The starting design was an 89-residue helical minibinder that lay against its target, a DUF3168 domain-containing protein, mainly through its fifth helix. All structures and outcomes described here were computed, and none was measured in an assay.

Target: MIELALKAALERLTGLDVYPLLLPDELQEGITYQCISDPELYAGLLRTGLIAGRFQIAIYLLNDYTRLLQLDKKISAEWTAIVHGQLEGFPVQNVVRGGIQQSKSVLTSGNIQYRLVRDFTFHYRDASP

Starting binder: NLSKKEIFKLLFGISEKELKKYVKEGIISKKEVKFVVKLARKDEKKAKKFAKKNKKEIKEAKKKGLSKEAKKILINALIFLFTLYINPN

Predicted starting complex, target first:
């Protein structure tokens, strides 16, 4: 499953813990991933046999906005370089970088939690009919 | 040994003239051309089988009215599926 490859790649690239959907309440740093769309990829009216999976990656860091930007650039550079290749052993045709959203929160500790969300569209073959 | 021109005609229905045009237009990169040739020569029998299985898709790729973007999407998808066919992981 591509989700396992996403988790493994993010852990290797960032050294942060990675969770599906939501960061656990007790954690203030980490990464989440979520598939928000996975339509079949068409070339005009023609079926390609590939899935265009759109994933949102959210990175949470305390007090270090520069590191947050550096991690986004590192992930983007490695993933958009995939062309007829693999993500942690999972075959991927290519990856298209999408939009970005950013925010911050002041925690009760006084720390600033920065959040960066980046969309990526992966083109891959689904194993299902 | 199949030539570059024979490989692209076989796998994608692309003439040598079309291939040069597609490279110039960025529909296929020079790296991808070399990659496809290397892959096809690794197992020419499998390349021929892939071409037979995908004859319909190849004919549809030549269909009049496809945009440059649609051609790029389809050709890149065929290259990827060919990669998986030759080297299943």
């Amino acid at each position: 499953m591509i989700e396992l490859a996403l988790k493994a790649a993010l852990e290797r690239l960032t050294g942060l813990d990675v969770y599906p959907l939501l960061l656990p309440d007790e954690l203030q740093e980490g990464i989440t991933y979520q598939c928000i769309s996975d339509p079949e990829l068409y070339a005009g009216l023609l079926r390609t046999g590939l899935i265009a999976g759109r994933f949102q990656i959210a990175i949470y860091l305390l007090n270090d906005y520069t590191r947050l930007l550096q991690l986004d650039k590192k992930i983007s550079a490695e993933w958009t370089a995939i062309v007829h290749g693999q993500l942690e052993g999972f075959p991927v045709q290519n990856v298209v970088r999408g939009g970005i959203q950013q925010s911050k929160s002041v925690l009760t500790s006084g720390n600033i939690q920065y959040r960066l969300v980046r969309d990526f569209t992966f083109h891959y073959r689904d194993a299902s009919p | 040994n199949l030539s570059k021109k024979e490989i692209f005609k076989l796998l994608f229905g692309i003439s040598e003239k079309e291939l040069k045009k597609y490279v110039k237009e960025g529909i296929i990169s020079k790296k991808e051309v070399k990659f496809v040739v290397k892959l096809a020569r690794k197992d020419e029998k499998k390349a021929k089988k892939f071409a037979k299985k995908n004859k319909k898709e190849i004919k549809e790729a030549k269909k009049k009215g496809l945009s440059k973007e649609a051609k790029k999407i389809l050709i890149n998808a065929l290259i990827f599926l060919f990669t998986l066919y030759i080297n299943p992981n």

Binder A70, I73, L74 and A77 lined a target loop carrying L41, A43, T48 and L50, while binder E60 rested on target L46. Binder F80 lay among target L50, H84 and the strand residues P91, V92 and Q93, and binder L84 met target P91 and R125. Target H84 also touched binder I79 and hydrogen-bonded with binder E32 and N76. Each mutant carried swaps in the binder and was compared with the parent sequence, the best design up to that point.

E60K, in helix 4, was predicted to be neutral. Lysine still touched target L46 and added a hydrogen bond to the backbone of target R47, while binder A77 lost target T48. The position seemed to tolerate either charge, and the parent sequence was kept.

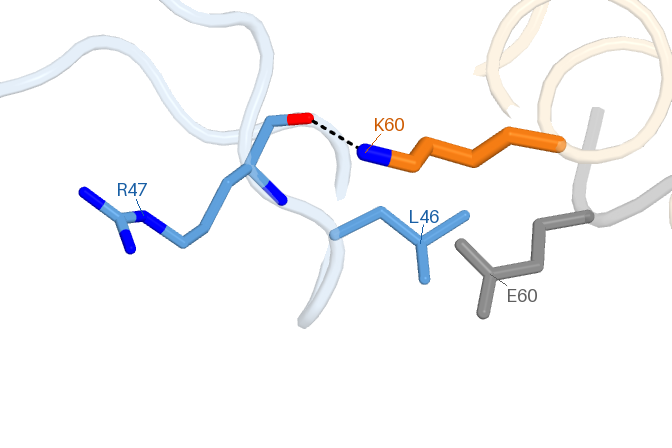
E60K beside target L46 and R47, with the old side chain gray, the new one orange and target residues blue. Only one of the repeated predictions is pictured each time, with dashes for its possible hydrogen bonds; the text goes by what most predictions agree on, which may be fewer bonds.

I73M+N89Q scored below the parent sequence and was dropped. Methionine kept isoleucine's contacts with target L41 and A43, and the longer amide at the binder's C-terminus formed a hydrogen bond to target Q86. These contacts did not explain the decline.

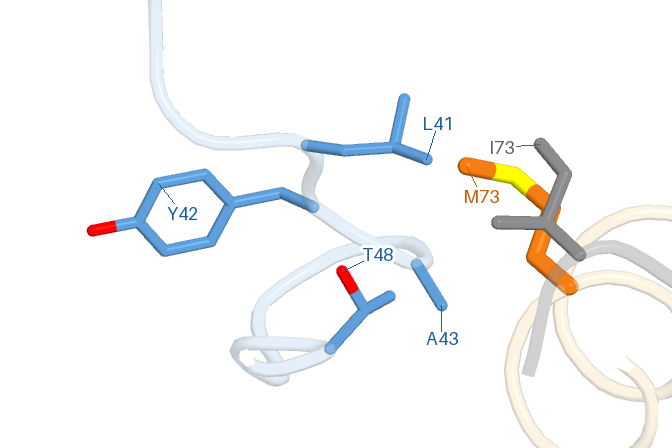
I73M with target L41, Y42, A43 and T48.

E32Q+A70I+F80I was predicted to be strongly deleterious, and no reliable complex emerged. The mutant neutralized a hydrogen-bond partner of target H84, added bulk against target A43 and removed the aromatic ring beside the target strand. Any of these could have been responsible.

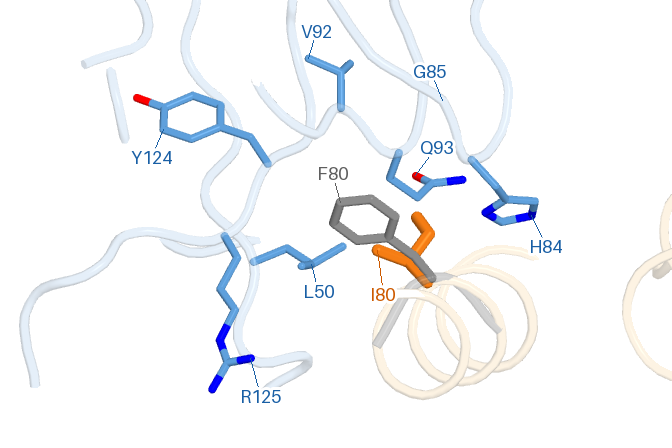
F80I laid onto the earlier design's pose, near target L50, H84, V92 and Q93.

A70V+I79V+F80L also scored far below the parent sequence, with its placement uncertain. All three positions stayed hydrophobic, which suggested that shape mattered somewhere among them: valine might have crowded target A43, or the smaller residues at 79 and 80 might have left gaps around target H84.

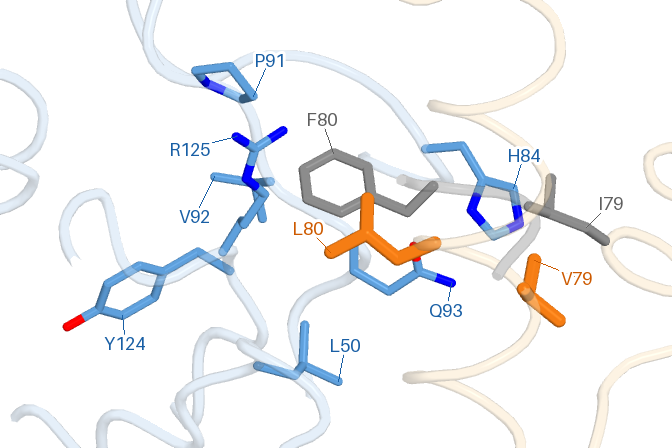
F80L and I79V near target L50, H84, P91 and Q93.

A77V was predicted to be deleterious. Valine touched target T48 and L50 as alanine had, but farther along the helix binder L84 lost target R125. The branched side chain may have been too large for this close approach, nudging the helix away.

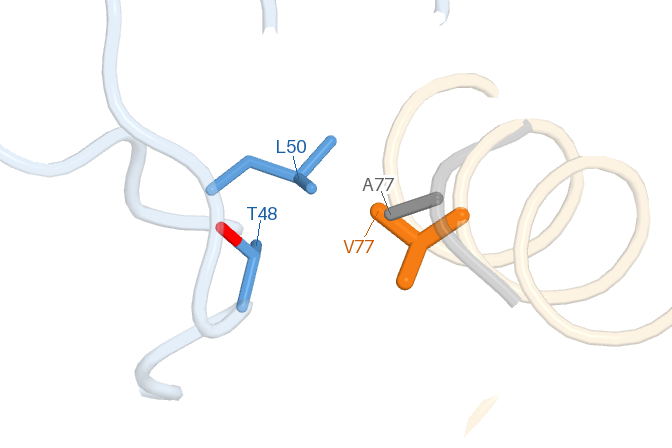
A77V against target T48 and L50.

T83M scored above the parent sequence and replaced it. Threonine, in helix 5, had only grazed target H84, whereas methionine settled against it. The longer, flexible side chain probably covered more of the histidine ring, and methionine also suits a helix better than threonine does.

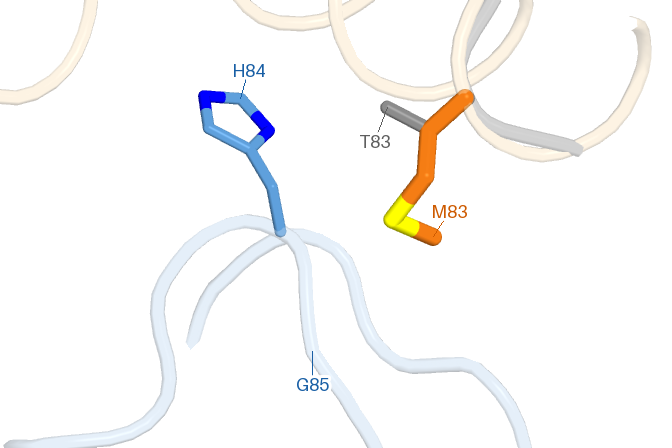
T83M beside target H84 and G85.

K64R+I73Y+F80A was predicted to be highly deleterious and could not be placed with confidence. It kept the positive charge beside target L46, but put a large ring against target L41 and A43 and cut F80 back to a methyl group. Crowding at one site and a cavity at the other were both plausible.

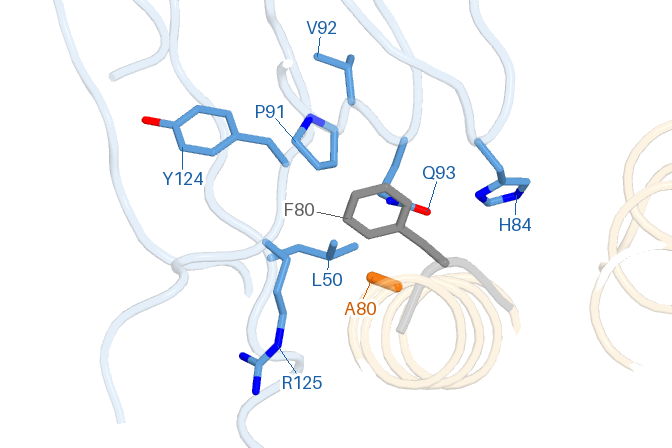
F80A near target L50, H84, P91 and Q93.

With I79Y+F80Y, the design scored far below the parent sequence and had no dependable binding mode. Both original residues had touched target H84. Tyrosine brought much more bulk at 79 and a hydroxyl at 80, which can be costly to bury without a partner.

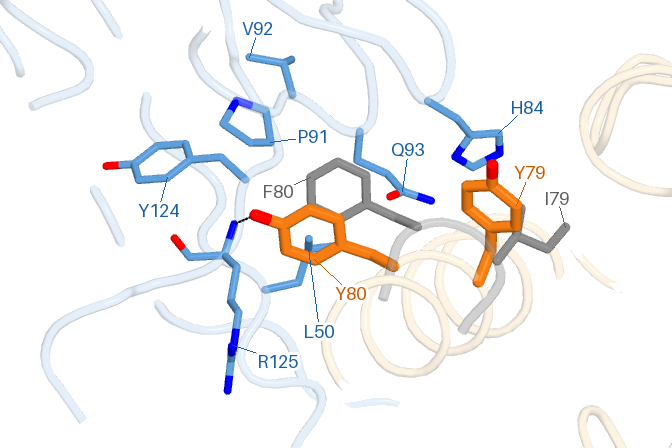
F80Y and I79Y near target L50, H84, P91 and Q93.

A70S+F80S+M83Q was predicted to be strongly deleterious. S70 still touched target A43, S80 hydrogen-bonded to target R125, and Q83 to the backbone of target H84. However, of phenylalanine's partners, S80 retained only target Q93, and contacts shifted elsewhere, with binder L66 leaving target L46. The new hydrogen bonds apparently could not repay the lost hydrophobic packing.

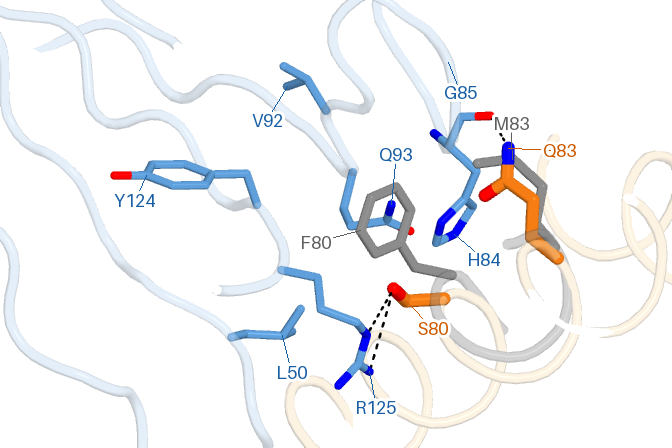
F80S and M83Q with target L50, H84, Q93 and R125.

I73Y alone scored far below the parent sequence and yielded no trustworthy complex. The space by target L41 and A43 that had held isoleucine probably could not accept a rigid phenol ring. This swap could therefore have accounted for the result of K64R+I73Y+F80A by itself.

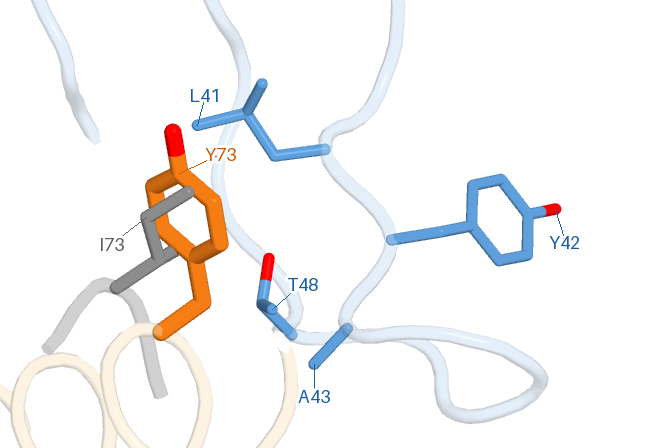
I73Y near target L41, Y42, A43 and T48.

L81W+F82L was predicted to be beneficial and became the parent sequence. Tryptophan kept leucine's contacts with target L50 and R125, extended over target G49 and hydrogen-bonded to the backbone of target T48, although binder A77 lost target L50. Glycine leaves room for a broad ring, and the indole NH can donate to a backbone carbonyl. Position 82 had no persistent target contact before or after, so W81 was the likelier contributor, though it was not tested alone.

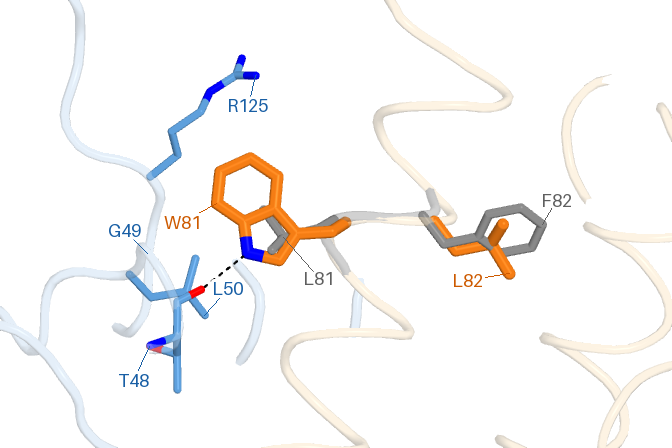
L81W and F82L with target T48, G49, L50 and R125.

E32D+F80L scored far below the parent sequence, and its position on the target was unresolved. Aspartate shortened the acid that had reached target H84, while leucine lacked phenylalanine's flat face. Either change might have loosened the fit around the histidine.

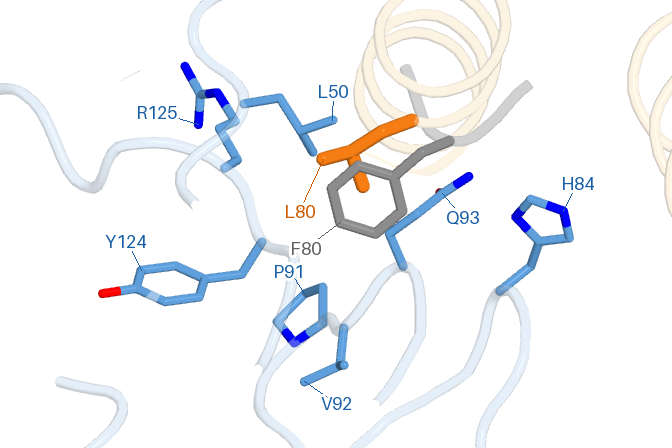
F80L near target L50, H84, P91 and Q93.

K64T+L74W+L78F scored above the parent sequence and was carried forward. L74 had by then only brushed target A43 and L46, but tryptophan lay firmly on both, plausibly filling spare room along the loop. T64 kept lysine's contact with target L46, and position 78 remained without a lasting target partner. Binder A77 regained target L50, while binder E32 lost target H84 altogether, suggesting that its hydrogen bond was dispensable here. No single swap could be credited.

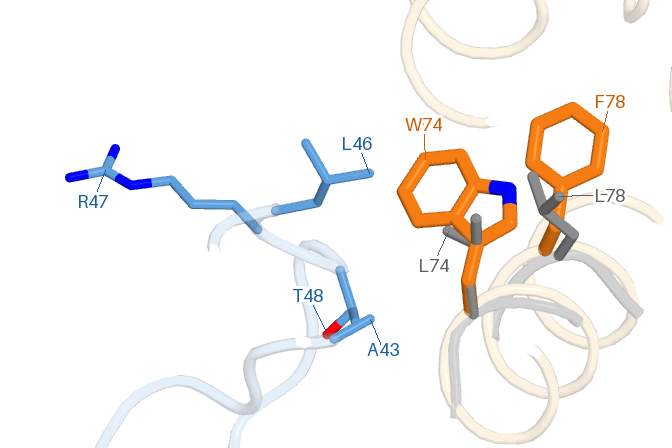
L74W and L78F with target A43, L46, R47 and T48.

L66R+I73A+F80W was predicted to be severely deleterious, leaving no credible arrangement of the two chains. It placed a charge beside hydrophobic target L46, shrank the side chain facing target L41 and A43, and enlarged the ring at 80. Their effects could not be separated.

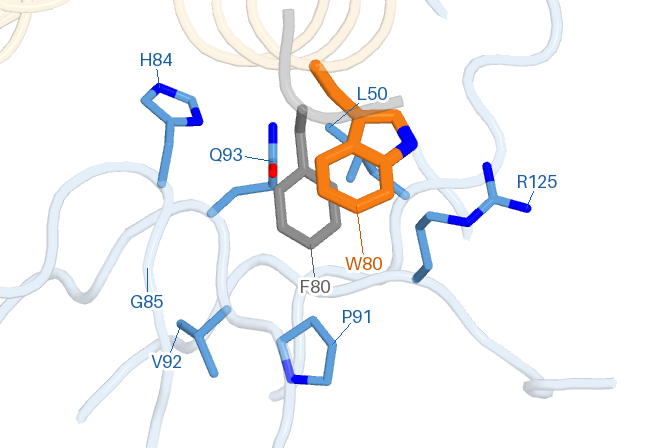
F80W near target L50, H84, P91 and Q93.

W74L+W81L+M83T, which restored three starting residues, scored far below the parent sequence. L74 lost target L46, L81 lost target G49 and the hydrogen bond to target T48, and T83 no longer held target H84. Binder F80 picked up target Y124, to little apparent effect. Because T64, F78 and L82 remained, the result supported the joint importance of the three larger side chains.

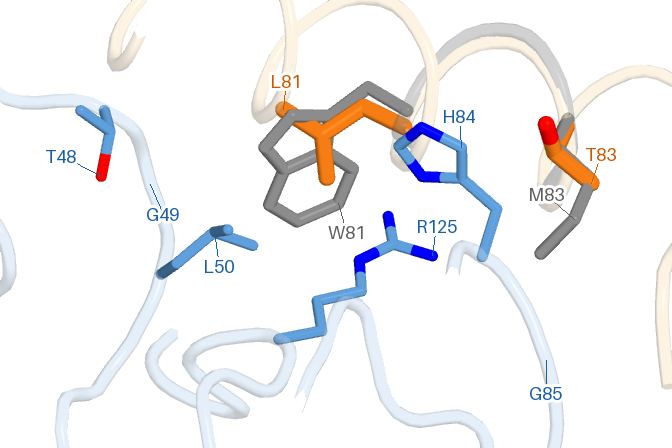
W81L and M83T with target T48, G49, L50 and H84.

L66I+I73T+N76Y was predicted to be strongly deleterious. Where asparagine had been only in light contact, tyrosine touched target L50, Q93 and H123, and the residue formed hydrogen bonds with the latter two. Meanwhile I66 nearly left target L46, T73 lost target L41, binder T64 and W74 lost target L46, and binder I79 lost target H84. The local gains seemed to be outweighed by a weaker hold on the loop.

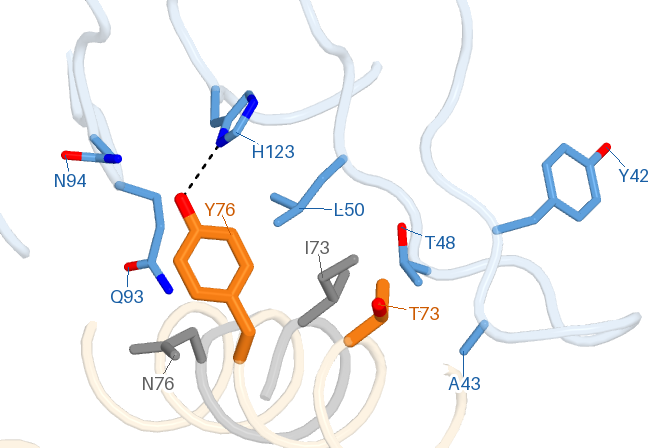
N76Y and I73T with target A43, L50, Q93 and H123.

N76T+F80W scored far below the parent sequence and gave no convincing complex. N76 had only skimmed target H84 and Q93, so an oversized ring at 80 was the more likely cause, although branched threonine could also have disturbed the helix.

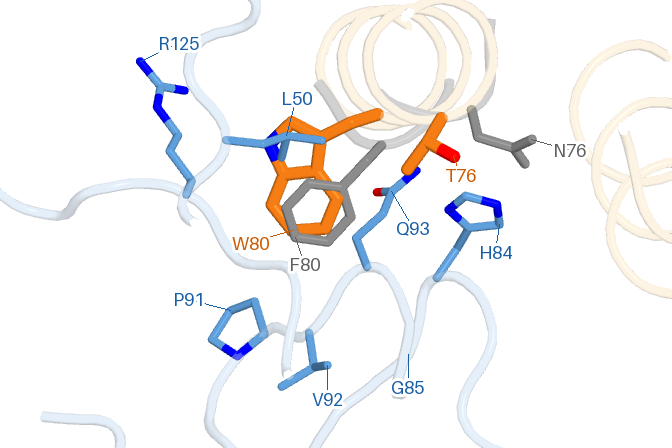
F80W and N76T near target L50, H84, P91 and Q93.

The best design overall carried K64T+L74W+L78F+L81W+F82L+T83M. It scored far above the starting design, and its interface was predicted with confidence.

Final binder: NLSKKEIFKLLFGISEKELKKYVKEGIISKKEVKFVVKLARKDEKKAKKFAKKNKKEIKEAKKTGLSKEAKKIWINAFIFWLMLYINPN

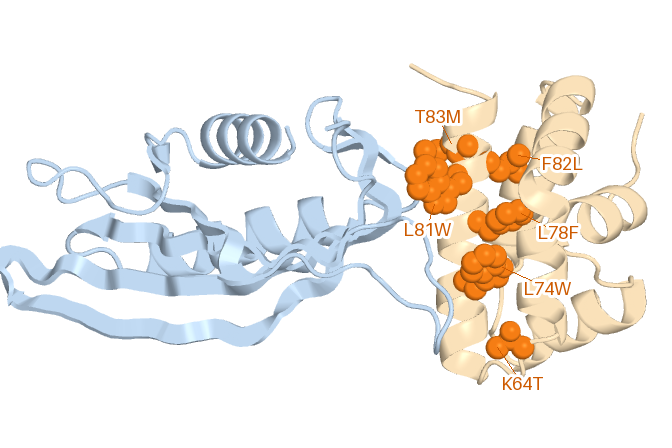
The final complex, with the target pale blue, the binder pale orange and side chains that differ from the start shown as orange spheres.

The predictions favored a largely hydrophobic helix face spanning the target loop from L41 to L50 and the patch around target H84, P91 and R125. Phenylalanine was the preferred residue at binder position 80: every mutant that replaced it scored far lower, although each also carried other swaps. Large side chains suited the surrounding sites, with W74 on target A43 and L46, W81 over target G49 and bonded to the T48 backbone, and M83 on target H84. Binder F35 and I79 also covered that histidine, L84 met target P91 and R125, and E60, T64 and L66 gathered around target L46.

Closer to the loop, the predictions favored keeping alanine at 77 and isoleucine at 73, with A70 left in place, though it was never varied alone. They argued against extra bulk at 77, a tyrosine ring at 73, and giving up hydrophobic contact with target L41, L46, L50 or H84 in exchange for new hydrogen bonds.